# Learning a Binding Surface One Replacement at a Time

Target, an ImmA/IrrE family metallo-endopeptidase from Acidimicrobiales bacterium: MTVTARHYLRDVGVWKVWRELRQRPHIDFALVDMPPGAPAAVYARRGDRAVVLIDRALPPAERLAALAHELVHDERGGSGHVDGMPPSLGDVVAREERRVDRIVAERLIPRDRLEQLVETRSEIEGHICPLVVAEEFGVPERVAHDALSMLLERRSA

Starting nanobody, numbered straight along its chain: EVQLVESGGGLVQPGGSLRLSCAASGGTSDLSQIGWFRQAPGKEREFVAAIFGGFDVTAYADSVKGRFTISADNSKNTAYLQMNSLKPEDTAVYYCAKFVGLRSYDWGQGTLVTVSS

Folding the sequences together gives this model.
């Protein structure tokens, strides 16, 4: 396999987030100057339309992950974006955010692609670091960490 | 140049409510992005809430989410911050700010909010 083949393999099956945005005309998207301390991304629904705002200052991998996160919220009917929610519903919002994070990780780092990478690297190193995964898939380290954690988890019950 | 005047601060008991106002004058409304920040003594100014008027979207700091509500009346060029379930930790000078470019702000003079028994 050449360098070209590695780049090709890296791209196959990966969710092309910016292309996916273009296929969703109901979403109004903008890069904006978010104040320090504000959320880096904001999602809101307005009837059958939606708005996604992302901090212009985010690095490219962070912008990609932030957009992916909000697109997943949109697919799930605008989940987790309820202003003025009572504190007793905060646990519901937190669980939904974790669910969205897991979906994002699976789409940006497909399980079969991750398993192949882990098998290849663990034959040499015995362990794989989230930073290596992040570099391979062009995602933030936290997304790579989520994907690796999910790979290690058991889903059978 | 945009001038911002905050009002509505005062002394309130824990669990109480206040409504802050921010009246803007002297500018255009083409970039209607207004926020609230606060500064406690000895601390750095921190973000509280913002409204992106062109998109009709709001954002909040985690520490105030669910308790504070930002709104705007574009006909009066005025933003509001409704503060409910106030805690002693909310004690600060509250500033409104209008975003005027890449991370540039016009600031008001501030209004003091004190939450104490």
């Amino acid at each position: 396999m050449t360098v070209t083949a590695r780049h090709y393999l890296r791209d196959v099956g990966v969710w092309k987030v910016w292309r996916e945005l273009r296929q969703r005309p109901h979403i109004d998207f903008a890069l904006v100057d978010m104040p320090p301390g504000a959320p880096a991304a904001v999602y809101a629904r307005r009837g059958d339309r939606a708005v996604v705002l992302i901090d212009r200052a985010l690095p490219p991998a962070e912008r990609l992950a932030a957009l992916a996160h909000e697109l997943v919220h949109d697919e799930r009917g605008g989940s987790g974006h309820v202003d003025g929610m009572p504190p007793s519903l905060g646990d519901v919002v937190a669980r939904e955010e974790r669910r969205v994070d897991r979906i994002v990780a699976e789409r940006l780092i497909p399980r079969d692609r991750l398993e192949q990478l882990v098998e290849t690297r663990s034959e040499i190193e015995g362990h794989i670091c989230p930073l290596v995964v992040a570099e391979e898939f062009g995602v933030p380290e936290r997304v790579a960490h989520d994907a690796l954690s999910m790979l290690l988890e058991r889903r059978s019950a | 140049e945009v001038q911002l005047v905050e009002s509505g601060g005062g002394l309130v008991q824990p669990g109480g409510s206040l409504r802050l106002s921010c009246a803007a004058s002297g500018g255009t409304s083409d970039l209607s992005q207004i926020g609230w920040f606060r500064q406690a003594p000895g601390k750095e100014r921190e973000f509280v809430a913002a409204i992106f008027g062109g998109f009709d979207v709001t954002a909040y700091a985690d520490s105030v989410k669910g308790r504070f509500t930002i709104s705007a009346d574009n006909s009066k060029n005025t933003a509001y911050l409704q503060m409910n379930s106030l805690k002693p930790e909310d004690t600060a000078v509250y500033y409104c700010a209008k975003f005027v470019g890449l991370r540039s702000y016009d600031w008001g003079q501030g209004t003091l909010v004190t939450v104490s028994s």

Every structure here is computed, and every reported effect rests on how a structure prediction model scores the interface; nothing has been measured.

## 1. F52I + V57I + G101L

The starting nanobody is the first reference. What happens if F52 and V57, both in CDR2, become isoleucine while G101 in CDR3 becomes leucine?

Result: the trio is predicted to weaken binding severely, and the reference stays. In the reference, F52 packs against target M34 and L53, V57 lies on target A44, V51 and L53, and G101 only grazes target D33. The model finds no reliable placement for the new design, so its contacts cannot be read. One plausible reason is the loss of the aromatic ring at 52, but the three replacements are not separated.

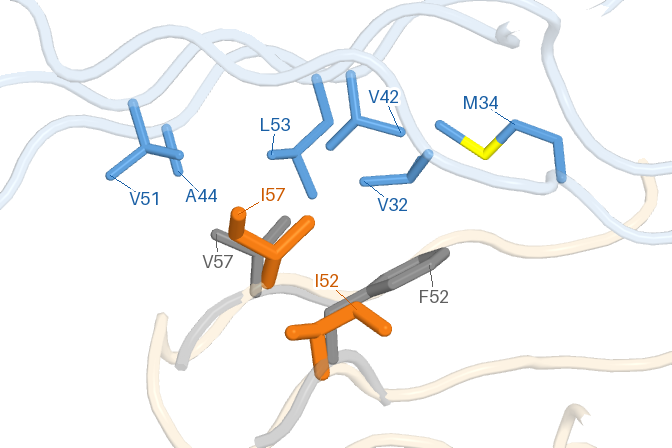
The replacements F52I and V57I, laid onto the earlier design's pose near target M34, V51 and L53, with old side chains gray, new ones orange and target residues blue. The close-ups each come from a single predicted structure, whose polar contacts are dashed; the text goes by what most predictions agree on, which may be fewer bonds.

## 2. F52M + G101E + R103V

Suppose position 52 takes a flexible methionine instead, and CDR3 changes at two places, G101E and R103V. Does the interface tolerate it?

Result: this too is expected to hurt greatly, so the starting nanobody remains the reference. R103 had formed a salt bridge with target D55, and its side chain had hydrogen-bonded to the backbone of target M34. Again the model settles on no dependable pose. Valine cannot carry arginine's positive charge, and E101 adds a negative one near target D33, so a charge mismatch is a likely contributor, though not a proven one.

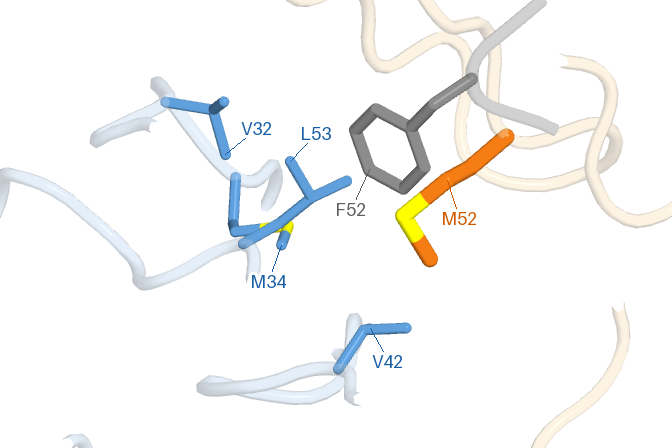
The replacement F52M, shown with target V32, M34, V42 and L53.

## 3. F52Y + T58S + L102V

Now F52 keeps its ring but gains a hydroxyl as tyrosine. T58, also in CDR2, shrinks to serine, and L102 in CDR3 shrinks to valine. Better or worse?

Result: the combination is predicted to strengthen binding by a large margin, and all three replacements are carried forward in a new reference. Y52 keeps target M34 and L53, adds V32, and hydrogen-bonds through its side chain to the backbone of target D33. R103 gains a salt bridge with D33 and packing on P36. There are costs: S58 loses T58's hydrogen bond to target D83, V102 gives up L102's backbone hydrogen bond to D33, and V57 leaves A44. A ring that is both greasy and polar plausibly suits this mixed patch, but the gain belongs to the set.

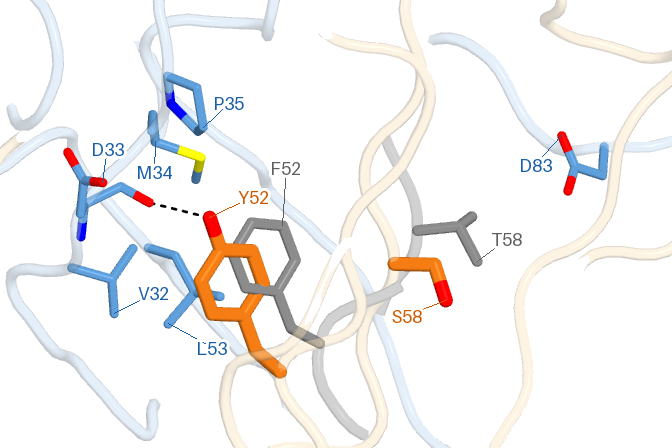
The replacements F52Y and T58S, shown with target V32, D33, M34, L53 and D83.

## 4. Y52F + F55Y

What if the hydroxyl moves within CDR2, leaving position 52 and appearing at position 55?

Result: binding is predicted to weaken, clearly though not drastically, and the reference holds. F52 still covers target M34 and L53 but loses V32 and the hydrogen bond to the backbone of D33. Y55 keeps target A30 and L53 but no longer packs on V51. Elsewhere, V57 regains A44, while R103 loses its salt bridge and backbone hydrogen bond to D33, along with its packing on P36. Phenylalanine has no polar group to replace the lost hydrogen bond, which may explain part of the drop.

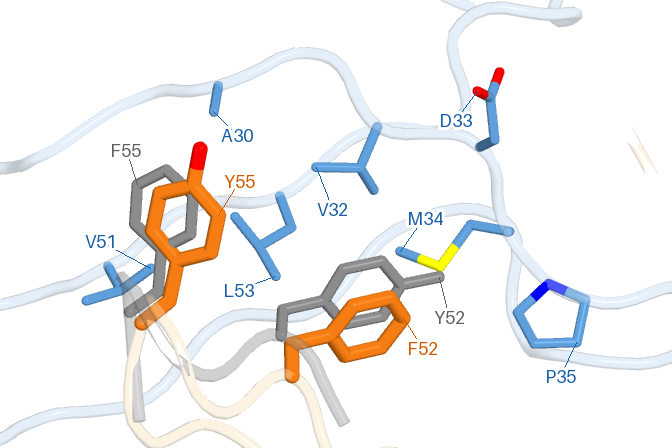
The replacements Y52F and F55Y, shown with target A30, V32, D33, M34, V51 and L53.

## 5. F99L + V102H

Both changes now fall in CDR3: F99 loses its ring, and V102 becomes a polar histidine. Can a new polar contact pay for a lost aromatic one?

Result: the pair is expected to hurt, by a plain margin, and is not kept. H102 does hydrogen-bond to target D33, whereas V102 only brushed D33, R56 and A57. But F99 had packed on target P35, and L99 merely grazes D33. Y52 also loses V32 and its hydrogen bond to D33, and R103 leaves P36, despite small gains by Q33, F47 and V57. Proline and aromatic rings pack well together, so losing F99 is a reasonable suspect.

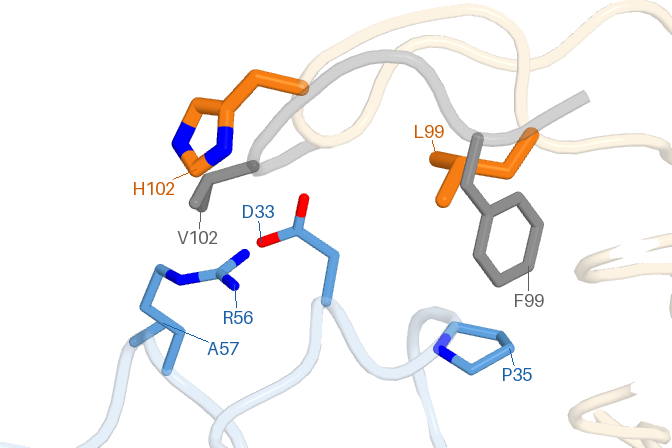
The replacements F99L and V102H, shown with target D33, P35, R56 and A57.

## 6. Y52W + V102A + R103G

Would a larger ring at 52 help, if V102 is trimmed to alanine and R103 is cut back to glycine?

Result: a severe weakening is predicted, and the reference is unchanged. W52 packs on target V32, M34, P35 and L53, a broader greasy contact than before, yet it lacks tyrosine's hydrogen bond to the D33 backbone. A102 scarcely meets D33. R103 had bridged target D33 and D55 and packed on P35 and P36; G103 only grazes D33. Glycine has no side chain to carry a charge, which probably matters here, although the tryptophan is not cleared of blame.

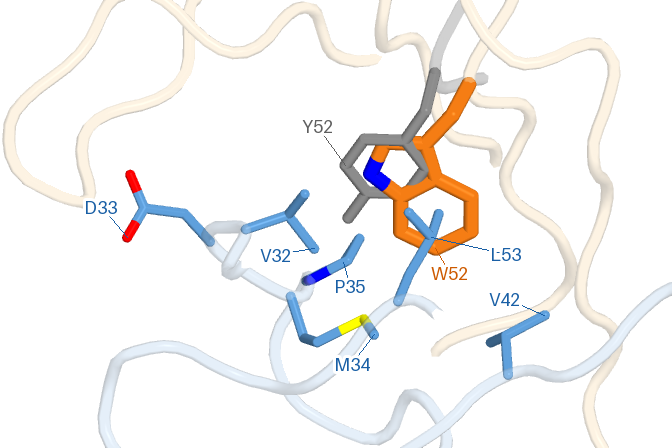
The replacement Y52W, shown with target V32, D33, M34, P35, V42 and L53.

## 7. I34V + F55Y

F55Y returns, this time with Y52 left in place and with I34V, a slight trim in CDR1. Does the company it keeps matter?

Result: this design is predicted to strengthen binding, a plain gain, so V34 and Y55 join the reference. The listed contacts do not explain it. Position 34 has no steady target contact before or after, and Y55 packs on target A30, V51 and L53 just as F55 did. Credit cannot be divided between the two. The result does show that Y55 is acceptable beside Y52, which makes Y52F the likelier culprit in design 4.

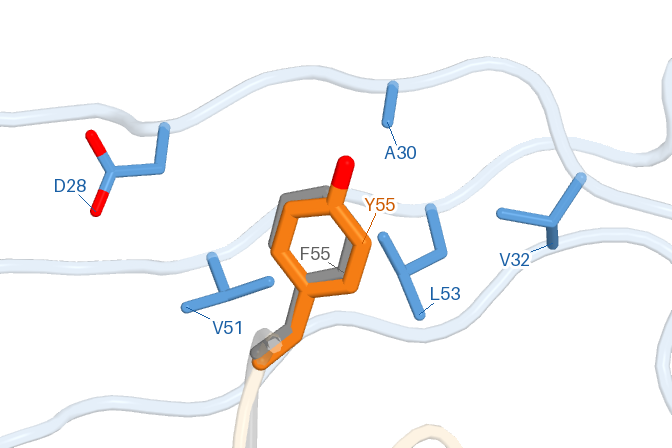
The replacement F55Y, shown with target D28, A30, V32, V51 and L53.

## 8. Y52F + R103I

What if Y52 loses its hydroxyl again while R103 in CDR3 becomes isoleucine, bulky but uncharged?

Result: the pair is expected to hurt badly, and the reference stays put. At stake were Y52's hydrogen bond to the D33 backbone and R103's salt bridges with target D33 and D55. The model offers no trustworthy pose, so what replaces them is unknown. Isoleucine can be greasy against prolines but cannot answer two acidic residues, a likely part of the problem.

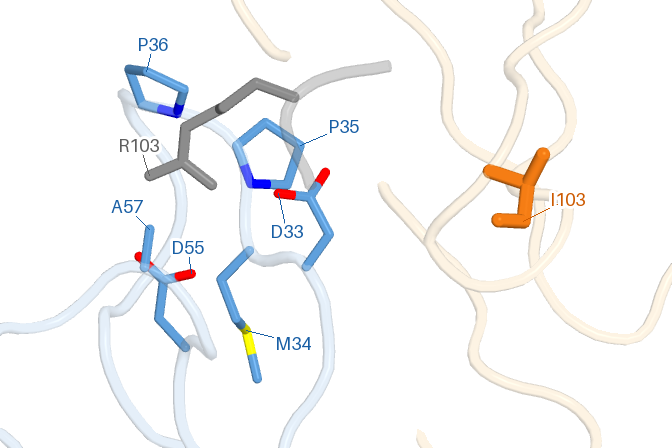
The replacement R103I, laid onto the earlier design's pose near target D33, M34, P35, P36 and D55.

## 9. V57I + Y105W

Here V57 in CDR2 grows by one carbon, and Y105, near the end of CDR3, becomes tryptophan. Are such modest-looking swaps safe?

Result: no, binding is predicted to weaken sharply, and neither is adopted. V57 had packed on target V42, V51 and L53; Y105 had hydrogen-bonded to D33 and packed on P35. With no confident arrangement from the model, the contacts cannot say which swap did the damage. Both new side chains are larger, so crowding is possible, but that remains a guess.

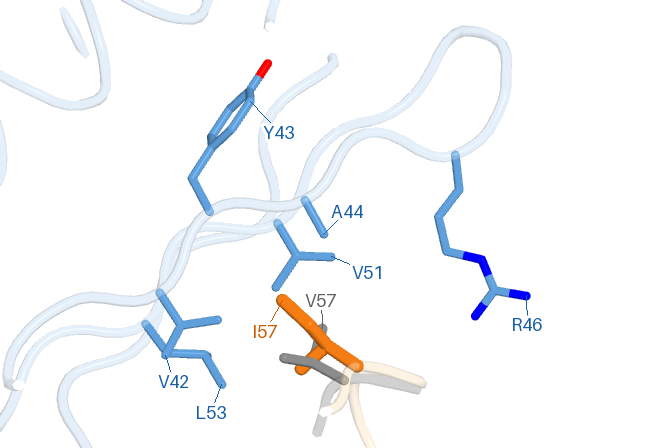
The replacement V57I, shown with target V42, A44, V51 and L53.

## 10. Y52N + Y55P

Can CDR2 do without both tyrosines, with asparagine at 52 and proline at 55?

Result: the loss is predicted to be large, and the reference survives. Y52 had covered target V32, M34 and L53, while Y55 had covered A30, V51 and L53. No reliable complex emerges for the new design. Asparagine is polar and small, and neither newcomer has an aromatic ring, so poorer cover of this greasy surface is a sensible inference.

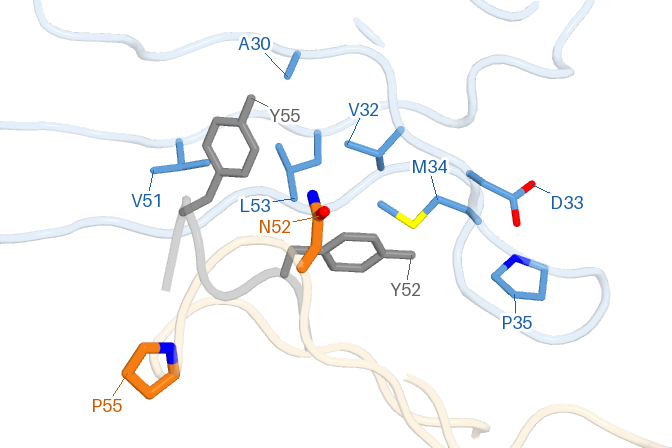
The replacements Y52N and Y55P, laid onto the earlier design's pose near target A30, V32, M34, V51 and L53.

## 11. A59D + V102L

A59, at the edge of CDR2, becomes a charged aspartate, and V102 returns to the starting leucine. What follows?

Result: binding is expected to suffer heavily, so A59 and V102 remain. A59 had packed on target P39; D59 now sits against V42. V102 had packed on target R56 and A57, but L102 finds no steady partner. Y52 loses V32 and its hydrogen bond to D33, and F47 trades P35 for P39. Q33 and F37 pick up contacts without rescuing the design. A negative charge against greasy valine is a poor match and may contribute.

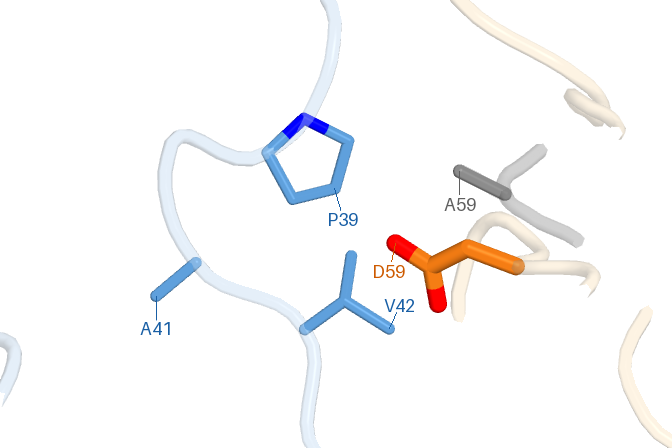
The replacement A59D, shown with target P39, A41 and V42.

## 12. D56G + R103N + Y105W

What if both charged CDR2 and CDR3 anchors go, D56 to glycine and R103 to asparagine, with Y105W alongside?

Result: a severe weakening is predicted, and nothing is carried forward. D56 had held target R46 by a salt bridge and a backbone hydrogen bond; G56 hardly touches it. N103 only skims D33, losing arginine's links to D33, D55 and M34. W105 packs on target P35 and P36 but lacks Y105's hydrogen bond to D33. The lost charge pairs offer the simplest explanation, and greasy contact from tryptophan does not make up for them.

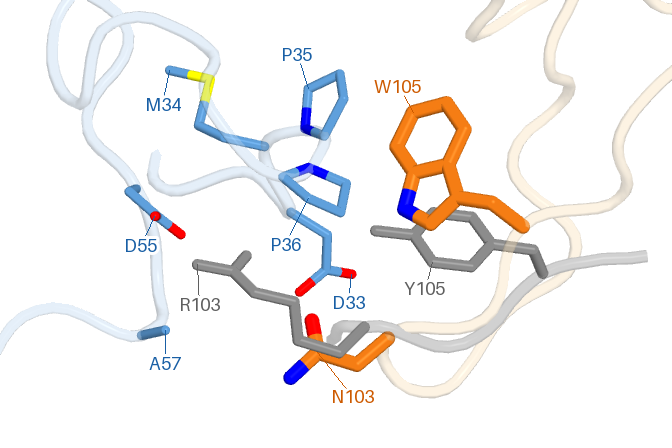
The replacements R103N and Y105W, shown with target D33, M34, P35, P36 and D55.

## 13. R103S + Y105Q

Could two smaller or more flexible polar residues, serine at 103 and glutamine at 105, keep CDR3 engaged?

Result: they are predicted to weaken binding greatly, and the reference stands. Neither S103 nor Q105 keeps a steady target contact, and the whole binder shifts on the target. Y52 also loses its hydrogen bond to D33. Both newcomers are polar, but serine lacks arginine's charge and glutamine lacks tyrosine's ring, which may be why polarity alone falls short.

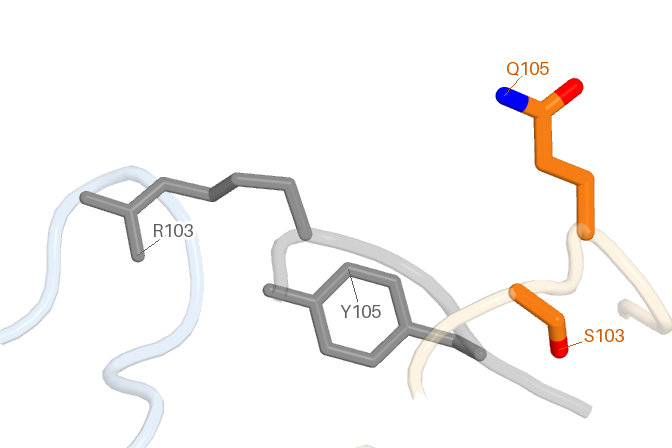
The replacements R103S and Y105Q, with the old binder laid onto the new pose and no target residue close enough to be drawn.

## 14. D56H + G101E + Y105F

Now R103 is untouched. Does the interface accept histidine at 56, glutamate at 101 and a tyrosine stripped of its hydroxyl at 105?

Result: binding is expected to fall steeply, and the reference is kept. D56's salt bridge with target R46 and Y105's hydrogen bond to D33 were both exposed to change. The model gives no usable pose. Histidine cannot supply aspartate's negative charge opposite R46, a probable handicap among three untested individually.

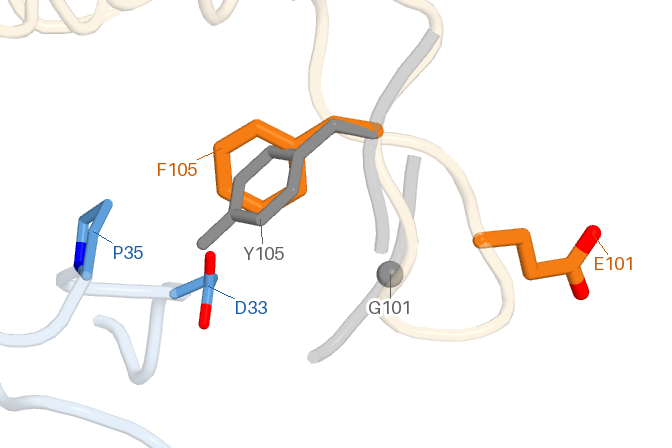
The replacements G101E and Y105F, laid onto the earlier design's pose near target D33 and P35.

## 15. D56G + G101S + Y105W

Finally, would a gentler G101S fare better beside D56G and Y105W?

Result: this set is also predicted to weaken binding strongly, so the reference does not change. Glycine removes the acidic partner of target R46, and W105 replaces a residue that had hydrogen-bonded to D33 and packed on P35. With no confident pose, the share of each replacement is unknown; the missing charge at 56 is a fair suspect.

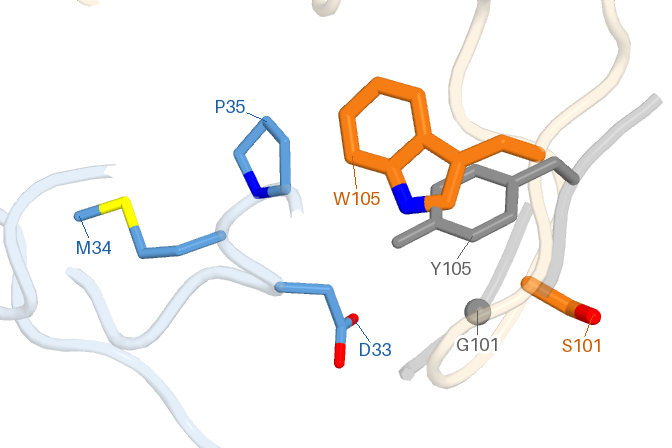
The replacements G101S and Y105W, shown with target D33, M34 and P35.

## The best design and what this target wants

The overall best is the reference set by design 7. It carries I34V, F52Y, F55Y, T58S and L102V, and is predicted to bind far better than the start, with moderate confidence in its modelled interface.

Final sequence: EVQLVESGGGLVQPGGSLRLSCAASGGTSDLSQVGWFRQAPGKEREFVAAIYGGYDVSAYADSVKGRFTISADNSKNTAYLQMNSLKPEDTAVYYCAKFVGVRSYDWGQGTLVTVSS

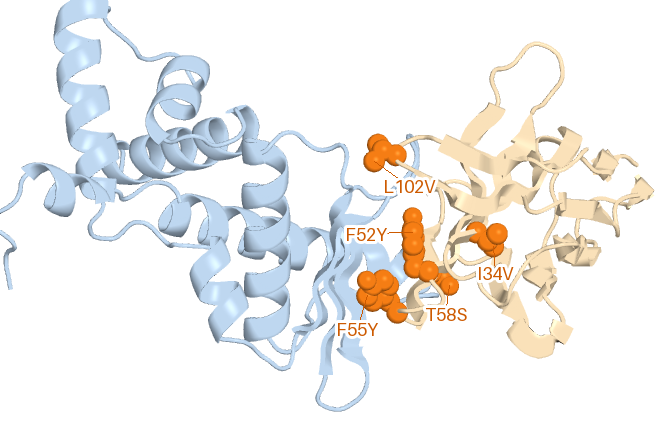
The whole final complex, with the target pale blue, the binder pale orange and the side chains that differ from the start as orange spheres.

The predictions favor a binder that joins aromatic cover to well-placed charge. In CDR2, position 52 wants tyrosine, which covers target V32, M34 and L53 and reaches the D33 backbone; every other residue tried there ranked lower, though always with other changes. Position 55 suits an aromatic ring over A30, V51 and L53. Valine at 57 is best left alone, since isoleucine accompanied two heavy losses.

Charge matters at two places. An acid at 56 faces target R46, and arginine at 103 faces D33 and D55. Every replacement of either was predicted to hurt, although none was tested alone.

In CDR3, the predictions also favor tyrosine at 105, small glycine at 101, valine at 102 and an aromatic at 99 against P35. Framework F37 and F47 pack on P35 too, but were never varied. Avoid removing the charges at 56 and 103, placing an acid at 59 or 101, or trading the tyrosines at 52 and 105 for residues that offer only grease or only polarity.